Side-chain preferences of an antibody Fv against pyridoxamine 5'-phosphate oxidase

The starting design was an antibody Fv that sat mainly against a surface loop of pyridoxamine 5'-phosphate oxidase from Ferrimicrobium. All structures and binding effects described here were model predictions, and experiments might show otherwise.

Target sequence: MENSEIIKAVSSSRHGLLATITRNGAVHTVLVNPFWEDSHNAIAVFSRRKSQKVTNLLARTAATLTLIDGSKYFAMIGDATVVDDPAVVTDCFAAFAGKYNRVPAQADDRVVIFVTVERTLGVPF

Starting design: VH: EVQLVQSGAEVKKPGESLKISCKGSGYTSPYYVDGWVRQMPGKGLEWMGYIAPEISLIRYSEKFKVQVTISADKSISTAYLQWSSLKASDTAMYYCARIGFYRGPNLEPAVWGQGTLVTVSS VL: DIVMTQTPLSLSVTPGQPASISCRSSQSLDDLEGDTYLHWYLQKPGQSPQLLIYEASNRASGVPDRFSGSGSGTDFTLKISRVEAEDVGVYYCMQLMYNPFTFGQGTKVEIK

Co-folded model of the target and the binder:
Amino acid sequence: MENSEIIKAVSSSRHGLLATITRNGAVHTVLVNPFWEDSHNAIAVFSRRKSQKVTNLLARTAATLTLIDGSKYFAMIGDATVVDDPAVVTDCFAAFAGKYNRVPAQADDRVVIFVTVERTLGVPF
Amino acid sequence: EVQLVQSGAEVKKPGESLKISCKGSGYTSPYYVDGWVRQMPGKGLEWMGYIAPEISLIRYSEKFKVQVTISADKSISTAYLQWSSLKASDTAMYYCARIGFYRGPNLEPAVWGQGTLVTVSS
Amino acid sequence: DIVMTQTPLSLSVTPGQPASISCRSSQSLDDLEGDTYLHWYLQKPGQSPQLLIYEASNRASGVPDRFSGSGSGTDFTLKISRVEAEDVGVYYCMQLMYNPFTFGQGTKVEIK
């Protein structure tokens, strides 16, 4: 598995599905806007501090990000880390704006989720 | 108090160059865009483009992309709008707007300059 | 580009009566984190625009509580509960979700 294929897939997709595990062991899946963040060499997702996906990840780091393009899919399975530091969140802002052609709202409750990939399913596109 | 002060009114001839400025003061947050808005006489507001100094991003509306250059000097908190060759159809009021991208009780998402009237005639 | 459509384009209002302005976008202005990228401005005669409402429903600092905004997705409304003489001007909605940012056509509010 090479970062170049992950970067390409993440950069070309508008949405992803982020799966996390709730306290009682259920799978929680939501839409996210993933982007590649060069300065942290990671897949990034913005979220709010008190969202369910962040609550899940603070307890259990297991995470899967799935990208879909028409009938194709690419799942990136591994772990995610939630980072609350405003300086780190700010570092990610340019990469998001570049990919999504918009400036997201900034808030004191914004966090960034960094996803580390251990294995994959499907075919990178 | 956040203020945007624009350079003064200009009377120019077609073919001349022009650079107008927008200087911000009192603003402490780094998370904003400085945008330019045209208002032709008797008409509505038109977004021209912006510069986002914190993320080094410039974006233009397609209509204005080849007609003007947007730039900034962060050391003096000043944004610029620039024409290399003015046309009579560039006669308009030009506003700058600083738009913060925050949510929460301390958010003040927009401040506007007073406008710069540009008149281009023979 | 996202098209912003305001209705009506003009209002004549008796002082003290309510006014309502509609703004419709060609695409949703809500993001996945719950932010809504719609602002309302008032441009009084001879003045630069001033922010009234940000993120569809939040009054800007110093804006009287007779102004309120509502809506999400593609449909937004600005209401003035009791129009005063100082409220005369042109009201614009603006989307700032996608580049290029775009304004509605404006709604001119006059006192009759």

Residues were numbered sequentially along each chain, with binder residues marked VH or VL. CDR-H3 ran alongside the target loop, where VH F101 and VH R103 made backbone hydrogen bonds with target Q106. CDR-L3 met target N101 and R102, while CDR-H1 and CDR-H2 reached the neighbouring helix. In CDR-L1, VL L32 rested on target L31, V32 and N33, and acidic side chains paired with target R48 and R102.

1. The first mutant combined VH L57M and Y102R with VL D31S and N99S. Originally, VH L57 grazed target A97, VH Y102 lay against target Q106, VL D31 formed a salt bridge with target R102, and VL N99 hydrogen-bonded to target N101. Per the model, these edits probably did not alter affinity much, and the starting design remained the running best. In a shifted pose, VH R102 paired with target D108, while the VL serines gave up the bonds to target R102 and N101. Gains and losses may have cancelled.

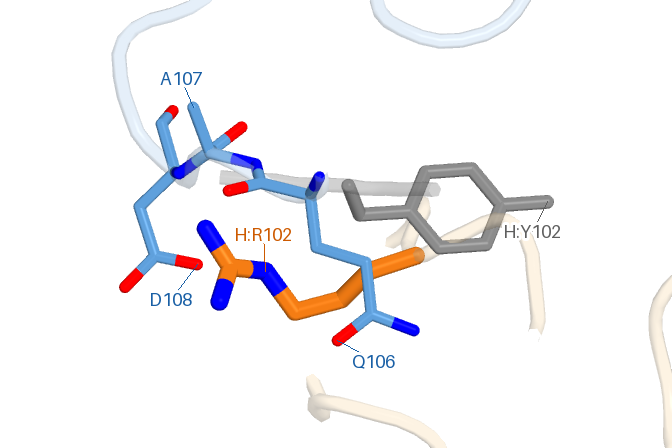
VH Y102R beside target Q106, A107 and D108, with the old binder laid onto the new pose (old side chain gray, new one orange, target residues blue). Each close-up shows one of several predicted models, with close polar atoms joined by dashes; the text counts only contacts that most of the models share.

2. VL M97Q replaced the CDR-L3 methionine that leaned on target R102. This form of the binder was predicted to grip the target far less tightly and was discarded. It could not be placed reliably, so its contacts were unknown. Glutamine is similar in length to methionine but polar, suggesting that this position needed a nonpolar surface against the arginine.

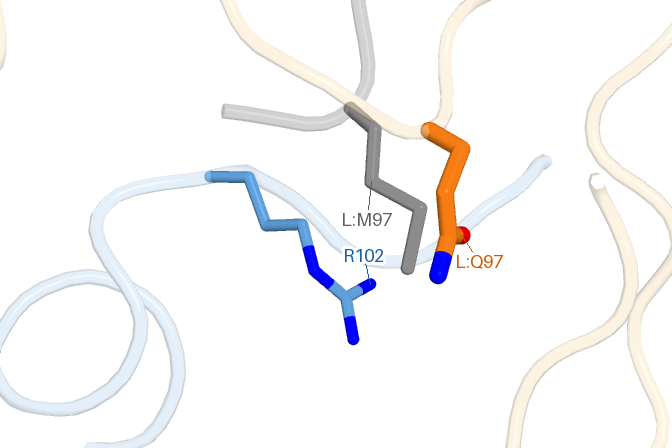
VL M97Q beside target R102.

3. VH G100S was combined with VL L96F, M97F and N99S. The first two positions had no lasting target contact, whereas VL M97 touched target R102 and VL N99 bonded to target N101. Predicted binding improved, and this mutant became the running best. VL F97 lay against target R102, VL S99 kept backbone hydrogen bonds to target N101, and VL Y98 gained contact with that asparagine. An aromatic ring is a plausible partner for arginine, although no single edit could be credited.

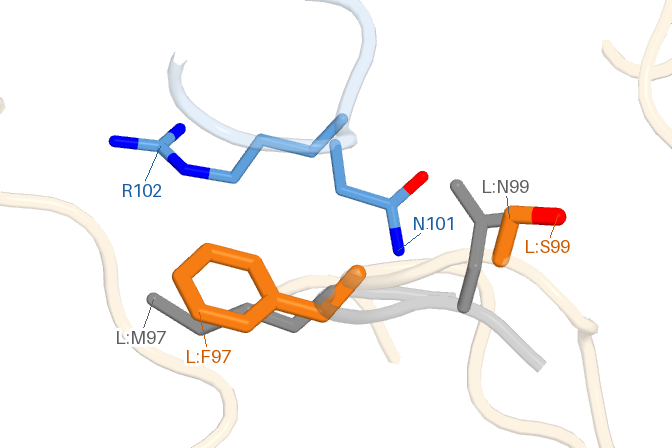
VL N99S and M97F beside target N101 and R102.

4. The next mutant carried VH R103H with VL D31G and F97Q. VH R103 had bonded to the backbone of target Q106 while lying near the like-charged target R48; VL D31 grazed target R102, and VL F97 pressed against it. In the model, the edits seemed to hurt binding severely, and they were dropped. The pose moved, VH H103 met target V89 and R110, and both VH H103 and VH F101 lacked the backbone bonds to target Q106. That loss, or the polar residue at VL 97, may have outweighed any relief of charge repulsion.

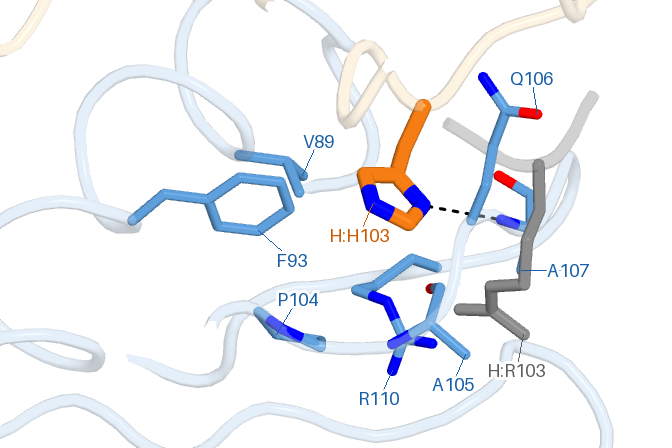
VH R103H among target V89, Q106, A107 and R110, with the old binder laid onto the new pose.

5. VH F101L and Y102H were joined by VL E33T and S99Y. The two CDR-H3 aromatics had covered target V103, A105, Q106 and D108, VL E33 touched target S47 and R48, and VL S99 bonded to target N101. According to the model, the combination probably lowered affinity, so it was not kept. VL T33 bonded to target R48 and VL Y99 added packing, but VH L101 only brushed target Q106 and VH H102 lost steady contact. The smaller side chains may have loosened the hold of CDR-H3.

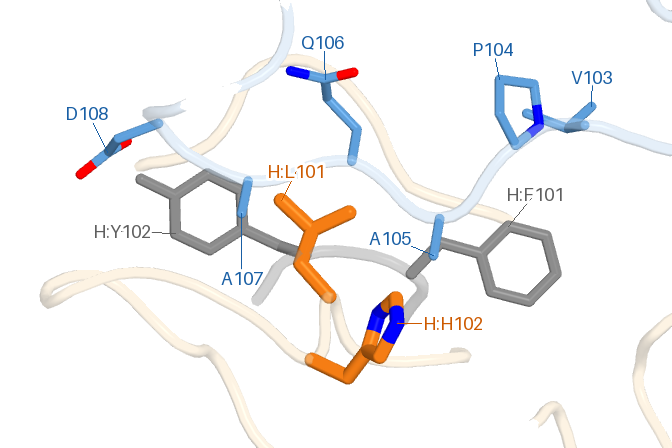
VH F101L and Y102H along the target loop from V103 to D108.

6. This mutant carried VH Y102R with VL E33D, F97M and S99N. VH Y102 had rested on target Q106 and D108, VL E33 on target S47 and R48, and the two CDR-L3 residues met target R102 and N101. The resulting binder was expected to hold the target less tightly, and the running best stood. Salt bridges formed from VH R102 to target D108 and from VL D33 to target R110, while VL Y98 left target N101. The new charge pairs apparently did not offset poorer CDR-L3 packing.

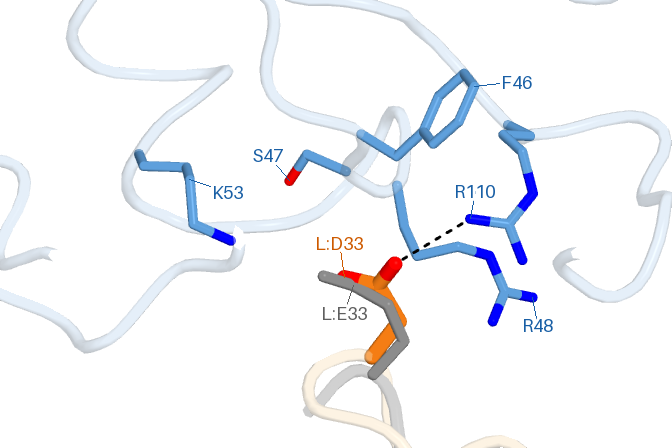
VL E33D near target S47, R48, K53 and R110.

7. VL Y98E changed only the CDR-L3 tyrosine that lay against target N101 and R102. Computed binding improved, and the edit entered the running best. The glutamate kept contact with target N101, and VL Y37 now reached target R102, although VH F101 lost its backbone bond to target Q106. A negative charge may have suited the surroundings of target R14 and R102, but no salt bridge from the glutamate appeared in this structure to explain the gain.

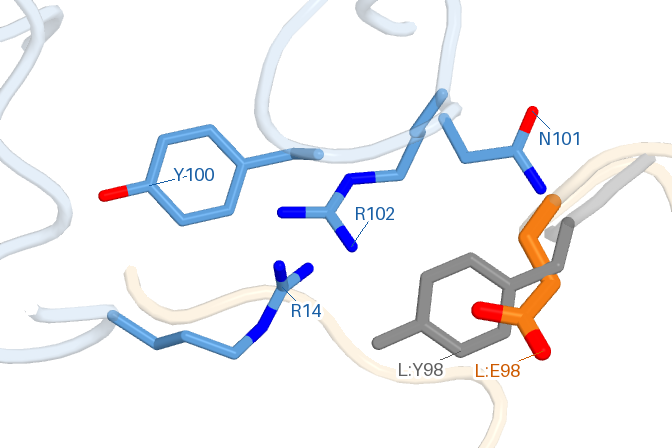
VL Y98E near target R14, Y100, N101 and R102.

8. VH S100Q accompanied VL F97T and S99L. VH S100 had skimmed target Q106, VL F97 covered target R102, and VL S99 bonded to target N101. These edits appeared to hurt predicted binding greatly and were set aside. In an altered pose, VH Q100 bonded to the backbone of target V103 and VL L99 preserved the backbone bonds, but VL T97 scarcely reached target R102. This was consistent with a need for a large nonpolar residue at VL 97.

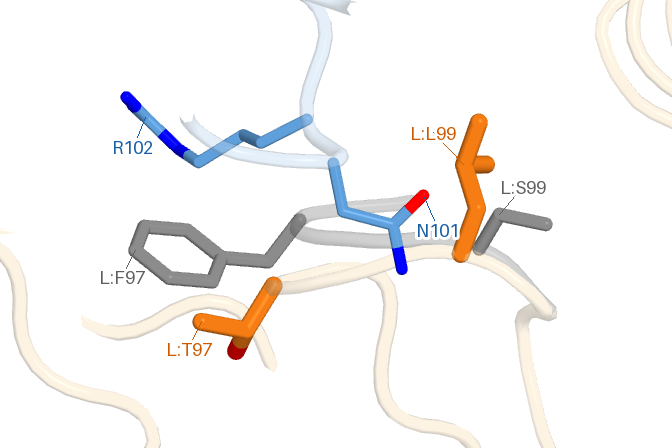
VL S99L and F97T beside target N101 and R102.

9. VH V33T and F101Y were tested with VL D31F and S99D. VH V33 had grazed target V103 and VH F101 had rested on it, while VL D31 brushed target R102 and VL S99 bonded to target N101. The model indicated that affinity probably fell sharply, leaving the running best unchanged. VH T33 met target V103 and VH Y101 spread onto target F93 and P104, but VL F31 found no steady partner and VL D99 lost the bonds to target N101. The extra VH packing may have been a poor exchange for that anchor.

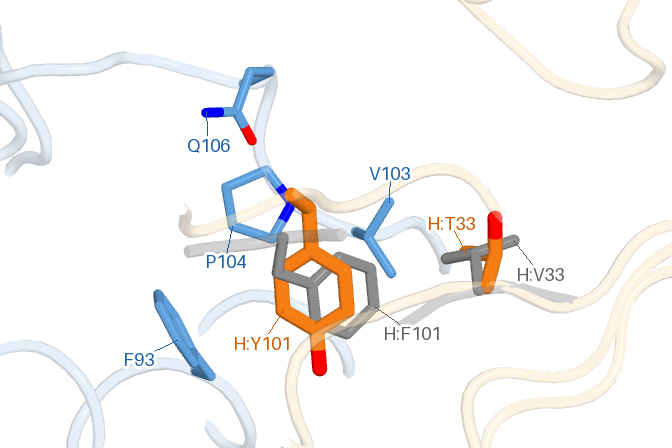
VH F101Y and V33T near target F93, V103, P104 and Q106, with the old binder laid onto the new pose.

10. VH F101L and R103T were combined with VL E33K and S99T. Beforehand, VH F101 sat on target V103, VH R103 grazed target Q106, VL E33 paired with target K53, and VL S99 bonded to target N101. This form was predicted to grip far more weakly and was abandoned. No dependable pose emerged, so contacts could not explain the result. Lysine facing a basic patch and removal of the VH 101 ring were both plausible causes.

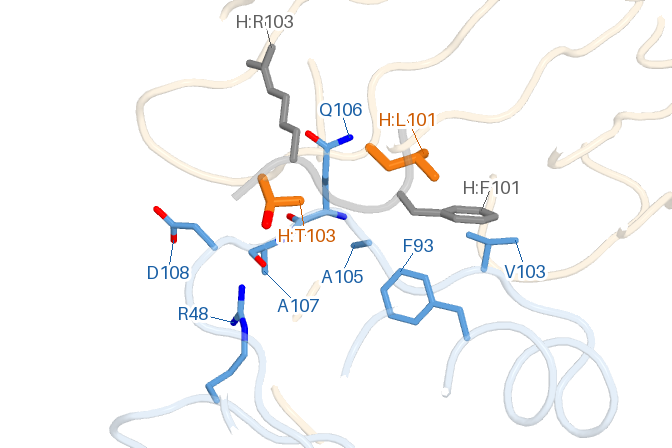
VH R103T and F101L near target R48, V103 and Q106, with the mutant laid onto the earlier design's pose.

11. VH S100Q was paired with VL E33Y and E98N. VH S100 had lightly touched target Q106, VL E33 contacted target S47 and K53, and VL E98 lay on target N101. Modelled binding remained comparable, and the running best was retained. VH Q100 had no steady contact and VL N98 only skimmed the loop, but VL Y33 bonded to the backbone of target F46 and VH F101 regained its bond to target Q106. Neither acidic residue seemed indispensable, perhaps because these hydrogen bonds compensated.

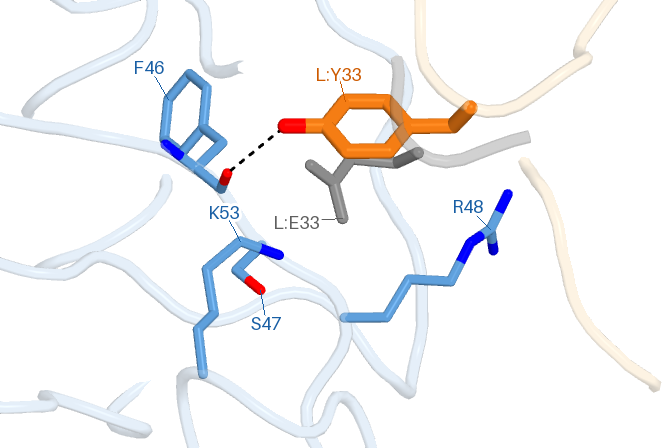
VL E33Y near target F46, S47, R48 and K53.

12. VH Y102R was tested with VL E33D and S99N. VH Y102 had touched target P86 and D108, VL E33 met target S47 and K53, and VL S99 bonded to target N101. Per the model, affinity was probably little changed, and the edits were not adopted. VH R102 paired with target D108, VL D33 lay against target R48, and VL N99 kept the backbone bonds. Mutant 6 had included the same edits plus VL F97M, which pointed to removal of the phenylalanine as its weakness, although the backgrounds also differed at VL 98.

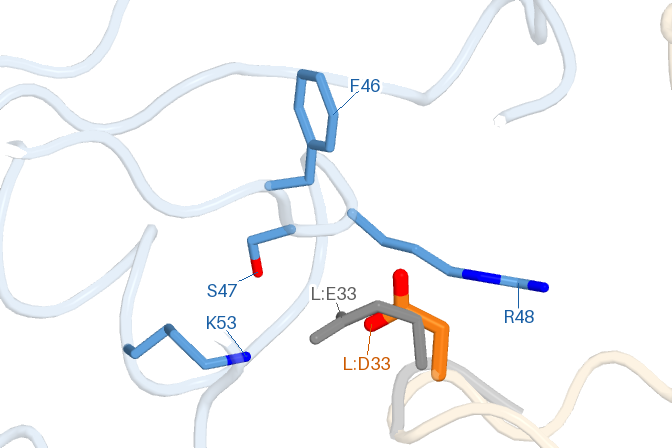
VL E33D near target F46, S47, R48 and K53.

13. VL L32R replaced the CDR-L1 leucine seated on target L31, V32 and N33. The arginine form was computed to grip the target much less tightly and was rejected. It still touched those residues and added a hydrogen bond to target H15, so lost contacts did not account for the drop. A likely cost was stripping water from a charged group in a partly hydrophobic patch.

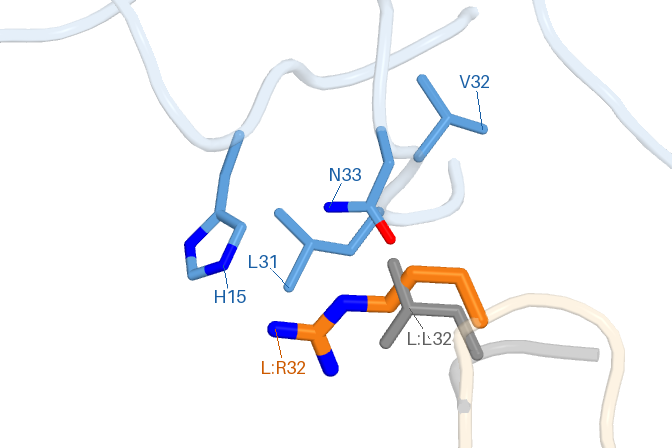
VL L32R against target H15, L31, V32 and N33.

14. VH G104Y was combined with VL Y37E and S99Y. VH G104 had just reached target D108, and VL S99 bonded to target N101. VL Y37 lay across target R102, P104 and A105, hydrogen-bonding to the alanine's backbone. The edits seemed to do heavy damage to predicted binding and were not carried forward. VH Y104 reached target P86, but VL E37 kept only its packing on target A105, and VL residues 97 to 99 lost their contacts. Release of CDR-L3 probably contributed, whichever edit caused it.

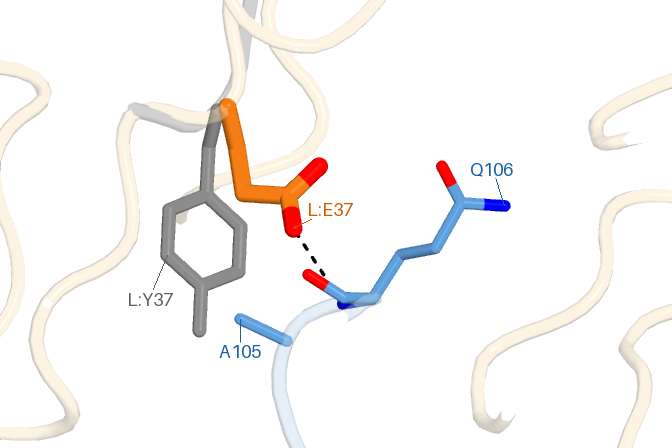
VL Y37E beside target A105 and Q106, with the old binder laid onto the new pose.

15. VH S29N and L107V were combined with VL E33D. VH S29 in CDR-H1 had no steady contact, VH L107 in CDR-H3 touched target Q106, and VL E33 paired with target K53. According to the model, these edits probably boosted affinity, and the mutant became the running best. Neither new VH residue held a target contact, while VL D33 formed a salt bridge with target R110 in place of VL D35. Elsewhere, VL E98 paired with target R14, VH Y102 bonded to target D108, and VH F101 recovered its backbone bond to target Q106. Because earlier mutants containing VL E33D had brought no gain, the benefit may have depended on the combination.

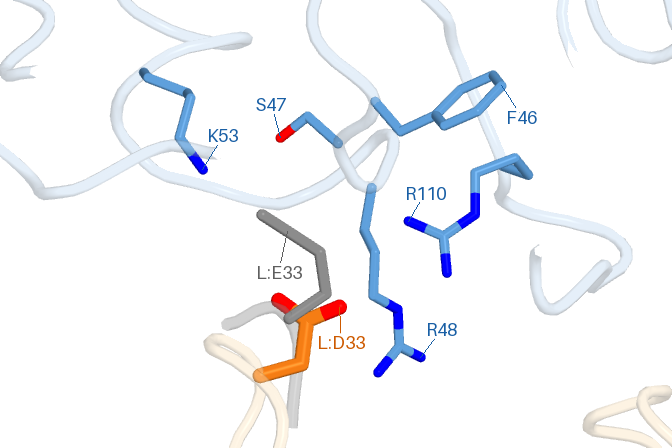
VL E33D near target S47, R48, K53 and R110.

Mutant 15 was the best design overall, with a confidently modelled interface and far better predicted binding than the start. It carried VH S29N, G100S and L107V, together with VL E33D, L96F, M97F, Y98E and N99S.

Final design: VH: EVQLVQSGAEVKKPGESLKISCKGSGYTNPYYVDGWVRQMPGKGLEWMGYIAPEISLIRYSEKFKVQVTISADKSISTAYLQWSSLKASDTAMYYCARISFYRGPNVEPAVWGQGTLVTVSS VL: DIVMTQTPLSLSVTPGQPASISCRSSQSLDDLDGDTYLHWYLQKPGQSPQLLIYEASNRASGVPDRFSGSGSGTDFTLKISRVEAEDVGVYYCMQFFESPFTFGQGTKVEIK

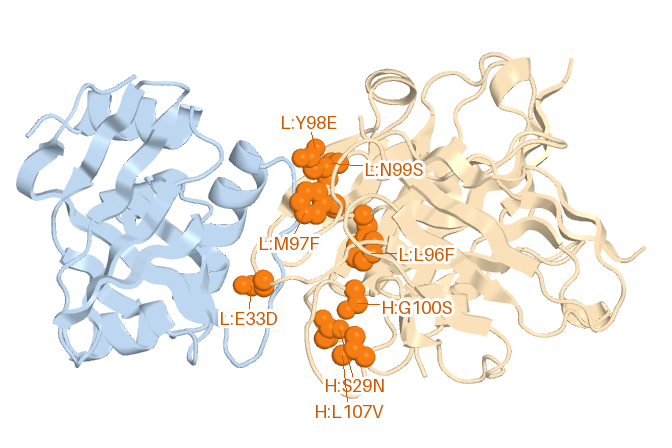
The whole final complex, with the target pale blue, the binder pale orange and the side chains that differ from the start as orange spheres.

Overall, the predictions favored a binder that held the target loop from N101 to D108 through backbone hydrogen bonds supported by nonpolar packing. The clearest preferences were a large hydrophobic residue at VL 97, probably best phenylalanine, against target R102, and leucine over arginine at VL 32, against target L31 and V32. Glutamate was preferred to tyrosine at VL 98, near target R14 and R102, although asparagine was tolerated in one combination.

Evidence from combined edits was less direct. It favored keeping VH F101 on target V103, the backbone bonds from VH F101 and VH R103 to target Q106, and serine or asparagine at VL 99 beside target N101. VH 102 accepted tyrosine or arginine near target D108, and VL 33 accepted an acid or tyrosine facing the basic patch of target R48, K53 and R110. The predictions argued against polar residues at VL 97, positive charge at VL 32 and possibly VL 33, and new side-chain contacts gained at the expense of the hold of CDR-L3 on the target loop.